The starting design was an antibody Fv modelled against FAD synthase from Methanocella paludicola. Its heavy chain lay across several strands of the target and the helices and loops beside them, while its light chain rested on one of those helices. Every shift in binding below, like every structure, came from computation and not from measurement.

Target: MTRVVATGTFDILHPGHVLYLSEAGKLGDELYVIVARDSTIKHKRKPLVPENQRLFMVRALKCVDHAMLGSEDDMFKPIREIDPDIITIGFNQHWDEEALQRQLIERGLKAKVVRITKCDTAPYASSRHIREKIKESDC

Starting Fv: VH: QVQLVQSGAEVKKPGASVKVSCKASGYTRTGYYINWVRQAPGQGLEWMGEIFIPTGSTYYDEKFQGRVTMTRDTSISTAYMELSRLRSDDTAVYYCARHYERREIYDEYWGQGTTVTVSS VL: DIQMTQSPSFLSASVGDRVTITCRASQSIINYLAWYQQKPEKAPKRLIYKASNLDSGVPSRFSGSGSGTEFTLTISSLQPEDFATYYCQQQMLPPYTFGQGTKLEIK

Predicted complex (target, then binder):
């Protein structure tokens, strides 16, 4: 049984998220998705959608087997407990693949880091584009 | 045959803590949640929080935030709910419930309940 | 948080009656609603999940309907064993809140 972990904020759910998670799910038998908590998001704007609703939306996707909120203090805690074979990162996530892979090895974790490079060029495939379009419509 | 067996009744003083256990039998290592629900005498059901058993990821009702801790020990198939700084209005029956939702399977099982009495 | 309001809080009825209990959510929960029956000194038993799906082993006289913010549990012909307290619970967003309950008593 091959376990895949994907992580993300998933603020305003859009086709880019669905494509990412669908491609991640194809890498294994079970897809676990870790949704970032509001309290742990420091490197960008706070999400518009609260974490409980972001969790619900991800859990509802057909390609997701399990969804959960991340740890408040140790991002590797849920990863250790799942003990995945694969950890995915999105094409535009700011992770350094090689550094993440080294951190996993140093922690004795077997998971292989795989970047999902397939991206969708459809309109409104990012939270930023959706927010910008909403502002244009309402103003 | 999944069965949830909870620890026995407890009598506590105000200010103490209580830790209720919930042992699952017939369990396999699957992606399920344990929910904790309480019911004060003559009152309705009150959802307290949940724990995702594979990872220990939790979500608590704000009413209990800072007083409740939910944990699990997968080696003995047991979930725990600890409530601290007990008050007389924490007197209730505490239930654990297993919620499993995978694809089109919607299984739910309840423990027998644990009575916790907080009296001065 | 999503508030769940049941009506009535109390219902007196006779065996054979048709009984209707209503549950309202403070915001849309789509169809993420469950109905529970609880008898004295017992754990709740789920009757209905996802608003309208009858749980295994539940008699067909029980039915659920509704979506969005308004939901109904119906017992088509009340039996002696149906006298209990009934709860709805929204299951969309945690905290997964319950309604305050409806006590169904024999007339």

Numbering is sequential along each chain and follows no antibody scheme. Heavy CDR-H2 covered target Tyr32, His66, Met68 and Ile82, and heavy Arg102 and Arg103 in CDR-H3 formed salt bridges with target Glu30 and Asp65. Light Tyr32, Met92 and Leu93 gathered around target Phe56. Both chains reached target Arg59, with hydrogen bonds from heavy Tyr33 and light Tyr96. This design was the first baseline, and a mutant replaced the baseline only by improving on it.

The first mutant was light Tyr96Trp, in CDR-L3, and predicted affinity fell sharply. Tryptophan is bulkier than tyrosine and lacks the hydroxyl that suited target Arg59. The mutant could not be placed on the target with confidence, so crowding and a lost hydrogen bond were only possible explanations.

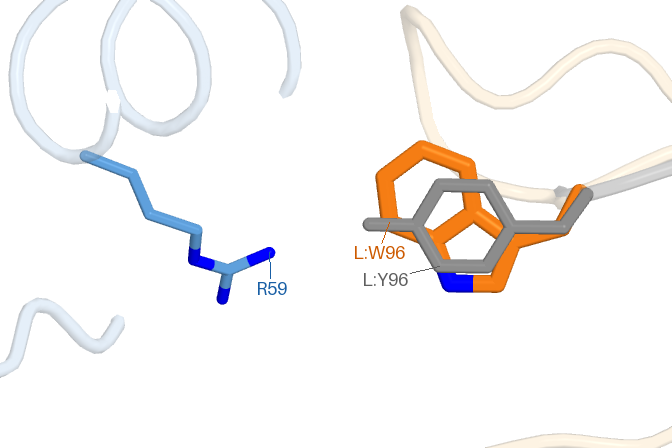
Light Tyr96Trp beside target Arg59, with the old side chain in gray, the new one in orange and the target residue in blue. Dashes in these pictures mark polar contacts in a single prediction; a bond that most other predictions lack is treated as absent in the text.

With heavy Glu50Trp, in CDR-H2, predicted affinity dropped a long way. The glutamate had only grazed target Arg59, though its charge complemented the arginine. A large neutral ring may not have fitted these surroundings, but there was no reliable model of the complex to confirm that.

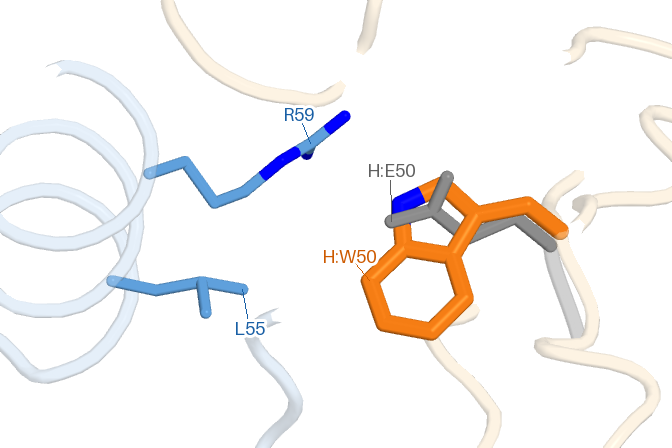
Heavy Glu50Trp with target Leu55 and Arg59.

Heavy Pro54Leu, also in CDR-H2, left predicted affinity about the same. Proline had brushed target Glu81, whereas leucine reached target Tyr32 and Ile82. Those are suitable partners for a hydrophobic side chain, yet the added packing brought no clear benefit, and the starting design remained the baseline.

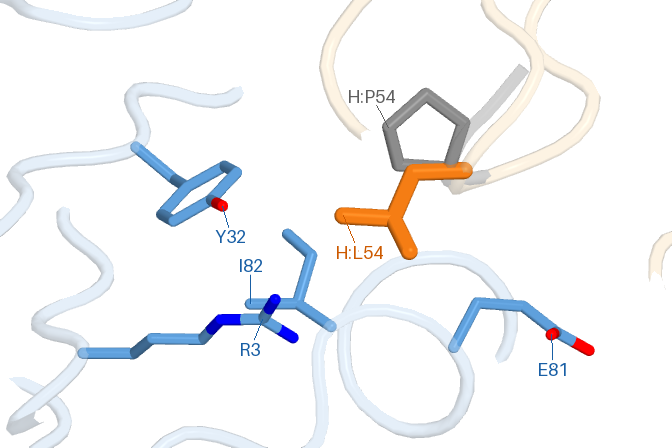
Heavy Pro54Leu with target Arg3, Tyr32, Glu81 and Ile82.

Light Pro94Phe, in CDR-L3, raised predicted affinity and became the baseline. Phenylalanine kept proline's backbone hydrogen bond and packing with target Asn52, and extended to Leu55, a good nonpolar partner for its ring. Elsewhere, heavy Glu50 formed a salt bridge with target Arg59, light Tyr96 lost its hydrogen bond to that arginine, and heavy Arg102 settled against target Glu30. The gain could have come from the ring, the rearrangement or both.

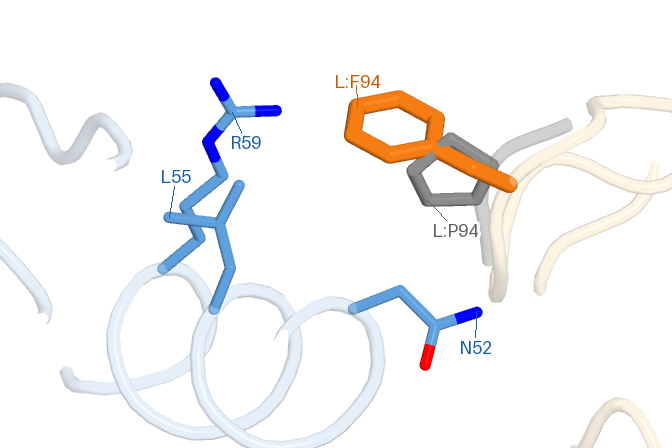
Light Pro94Phe with target Asn52, Leu55 and Arg59.

Next came light Tyr32Trp, in CDR-L1, and predicted affinity held roughly steady. Either ring lay against target Phe56, so the larger one found no new partner. Heavy Tyr33 lost its hydrogen bond to target Arg59 and heavy Arg102 its packing against target Glu30, without an evident net cost. The tyrosine stayed.

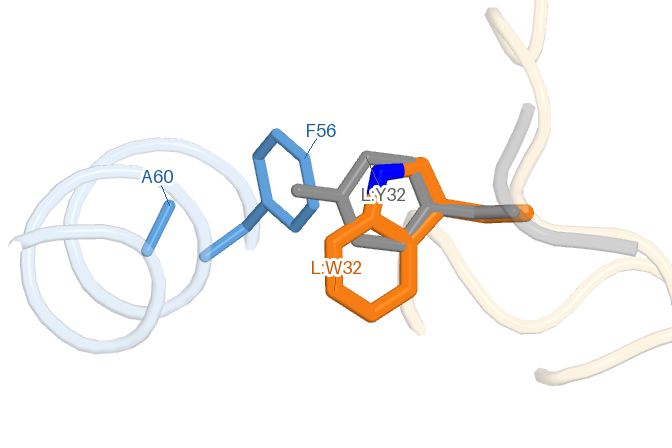
Light Tyr32Trp with target Phe56 and Ala60.

Light Phe94Leu made little difference to predicted affinity. Leucine preserved the backbone hydrogen bond to target Asn52 but gave up the packing against Asn52 and Leu55, while light Tyr96 recovered its hydrogen bond to target Arg59. Those effects may have cancelled, or replacing proline may have mattered more than adding a ring. Phenylalanine remained in the baseline.

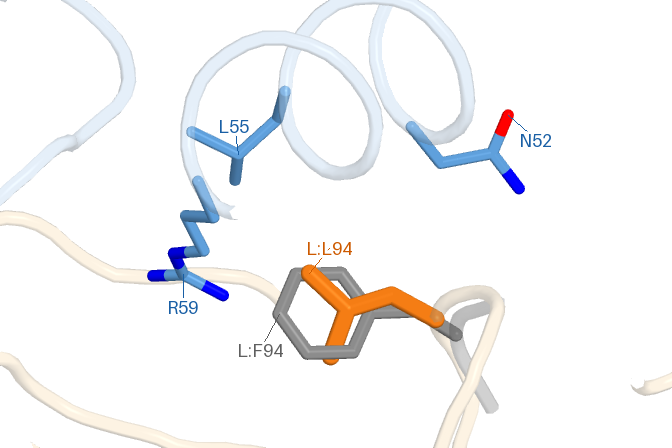
Light Phe94Leu with target Asn52, Leu55 and Arg59.

Heavy Pro54Leu was tried again, now alongside light Phe94, and predicted affinity rose. As before, leucine exchanged a glancing contact with target Glu81 for packing against target Tyr32 and Ile82. The hydrogen bond from heavy Tyr33 to target Arg59 disappeared, as did the packing of heavy Arg102 against target Glu30. Covering hydrophobic surface plausibly helped, but the contacts did not explain why it helped only on this background. The change was carried forward.

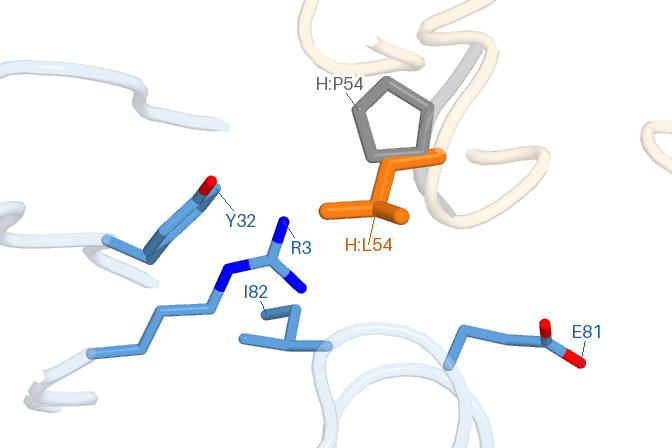
Heavy Pro54Leu among target Arg3, Tyr32, Glu81 and Ile82.

At the neighbouring position, heavy Thr55Ile lowered predicted affinity and was dropped. Both side chains sat against target Met68, Pro78, Glu81 and Ile82, and light Leu93 even gained contact with target Asn52, so the contacts offered no clear cause. Perhaps the smaller, partly polar threonine better suited a site bordered by a glutamate.

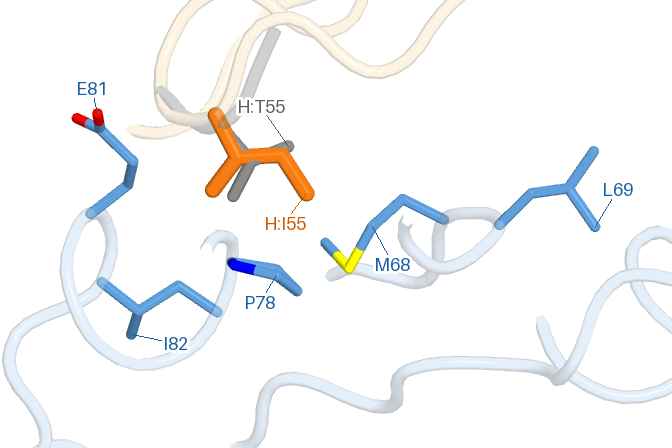
Heavy Thr55Ile with target Met68, Leu69, Pro78, Glu81 and Ile82.

After light Ile30Phe, in CDR-L1, predicted affinity was essentially unchanged. Isoleucine had been just within reach of target Phe56, and phenylalanine made no lasting contact with the target at all. No aromatic pairing formed, and the baseline kept isoleucine.

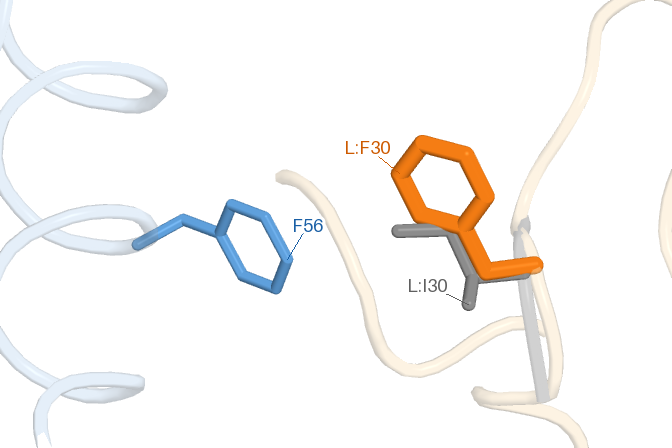
Light Ile30Phe with target Phe56.

The double mutant heavy Tyr59Asn + light Leu93Thr sent predicted affinity steeply down. Heavy Tyr59 had rested against target Asn52 and Leu69, and light Leu93 against target Gln53 and Phe56. Smaller, more polar residues probably removed useful packing from both chains at once. The mutant had no trustworthy binding pose, however, and neither change was tested alone. Both were discarded.

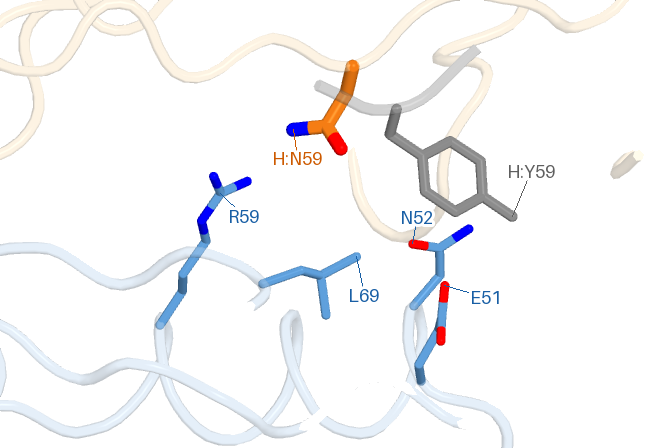
Heavy Tyr59Asn with target Glu51, Asn52, Arg59 and Leu69.

Light Tyr96Trp returned on the baseline containing light Phe94 and heavy Leu54, and predicted affinity rose, making this the new baseline. By now the tyrosine only skimmed target Arg59, so there was no hydrogen bond to sacrifice, which may be why the change was tolerated. The gain itself was hard to explain, since tryptophan made no consistent target contact. Heavy Arg102 regained its packing against target Glu30, but heavy Tyr33 lost a hydrogen bond to the backbone of target Ala67, and light Phe94 stopped packing against target Asn52.

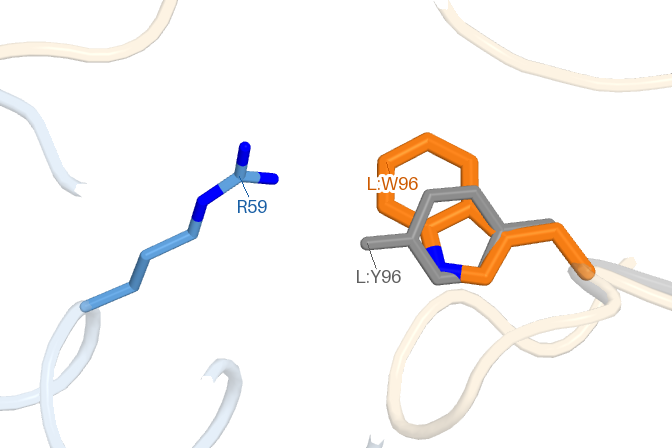
Light Tyr96Trp with target Arg59.

With heavy Tyr33Ser + Phe52Tyr, predicted affinity fell. Heavy Tyr33, in CDR-H1, had leaned on target Arg59, and serine had no stable partner on the target. Heavy Phe52 had touched target Tyr32, His66 and Met68, whereas tyrosine hydrogen-bonded to His66 and kept only the Met68 packing. Heavy Leu54 also lost packing against target Ile82, and heavy Arg102 against target Glu30. The new hydrogen bond apparently could not repay these losses, although the cost could not be assigned to either change. The baseline stood.

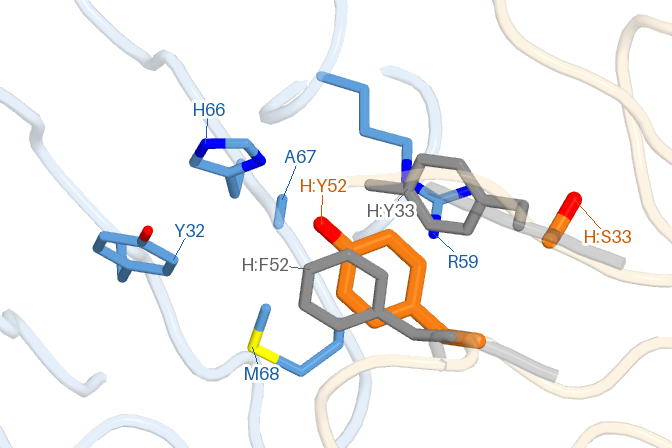
Heavy Tyr33Ser + Phe52Tyr with target Tyr32, Arg59, His66, Ala67 and Met68.

Heavy Glu50Trp + His99Gly raised predicted affinity, and both changes were kept. Tryptophan gave up the glutamate's salt bridge to target Arg59 and only just reached target Ala67. Heavy position 99, in CDR-H3, had no persistent target contact before or after. The new interactions appeared elsewhere: heavy Leu54 met target Glu81, heavy Tyr100 lay against target His66, and heavy Arg102 hydrogen-bonded to the backbone of target Asp29. Meanwhile, heavy Tyr33 lost its packing against target Arg59. Glycine may have made room for tryptophan or let CDR-H3 settle differently. But the baseline had also changed since Glu50Trp was tried alone, so glycine could not be credited with the reversal.

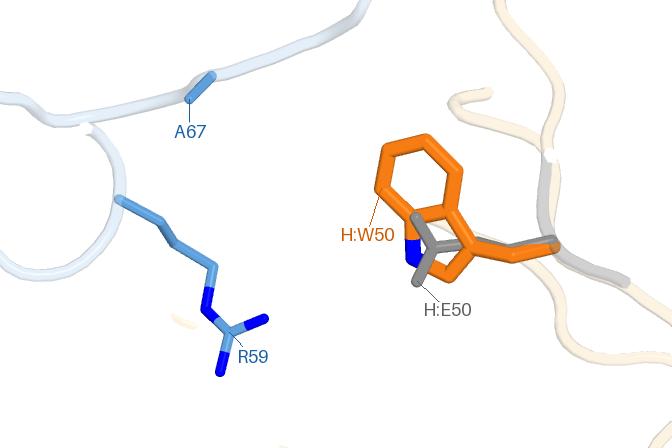
Heavy Glu50Trp with target Arg59 and Ala67.

Light Gln91Glu, in CDR-L3, left predicted affinity about level and was not adopted. Both residues hydrogen-bonded to target Arg59 through their backbone, an interaction that needs no particular side chain, and the added negative charge formed no salt bridge.

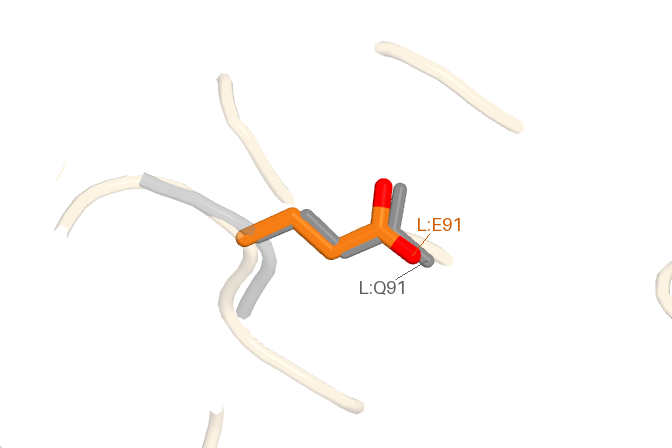
Light Gln91Glu, with no target residue near enough to be drawn.

The best design overall carried heavy Glu50Trp + Pro54Leu + His99Gly and light Pro94Phe + Tyr96Trp. Its predicted affinity was far above that of the starting Fv, and its interface was modelled with confidence.

Final Fv: VH: QVQLVQSGAEVKKPGASVKVSCKASGYTRTGYYINWVRQAPGQGLEWMGWIFILTGSTYYDEKFQGRVTMTRDTSISTAYMELSRLRSDDTAVYYCARGYERREIYDEYWGQGTTVTVSS VL: DIQMTQSPSFLSASVGDRVTITCRASQSIINYLAWYQQKPEKAPKRLIYKASNLDSGVPSRFSGSGSGTEFTLTISSLQPEDFATYYCQQQMLFPWTFGQGTKLEIK

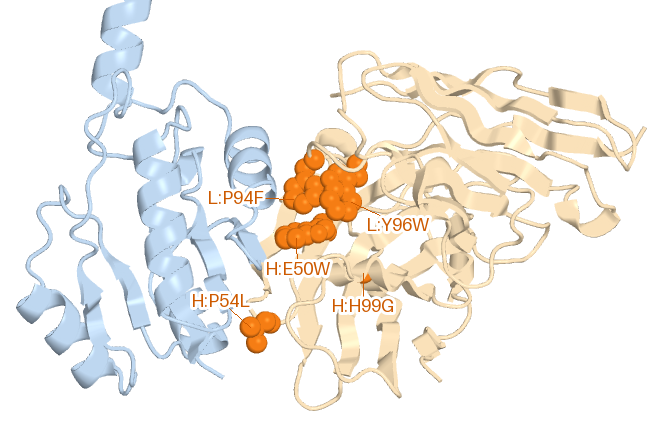
The whole final complex, with the target in pale blue, the binder in pale orange and the side chains that differ from the start as orange spheres.

For this target, the predictions favored hydrophobic coverage of two areas. Around target Tyr32, Met68 and Ile82, that meant phenylalanine at heavy 52, leucine at heavy 54 and the smaller threonine at heavy 55, with heavy Tyr59 spanning target Leu69 and Asn52. On the helix bearing target Phe56, it meant light Ile30, Met92 and Leu93, an aromatic residue at light 32, and phenylalanine or leucine at light 94. Polar contacts completed the modelled interface: heavy Arg102 and Arg103 faced the acidic patch of target Glu30 and Asp65, heavy framework Arg72 paired with target Glu81, and the light CDR-L3 backbone held target Arg59.

The predictions disfavored isoleucine at heavy 55 and the paired changes that put small polar residues in place of large packing ones. Larger rings in light CDR-L1 and an acid at light 91 added nothing clear. Tryptophans at light 96 and heavy 50 were favored only in combination with other changes, the latter together with heavy Gly99. Each sharply lowered predicted affinity when placed alone in the starting design, so neither should be copied without its context.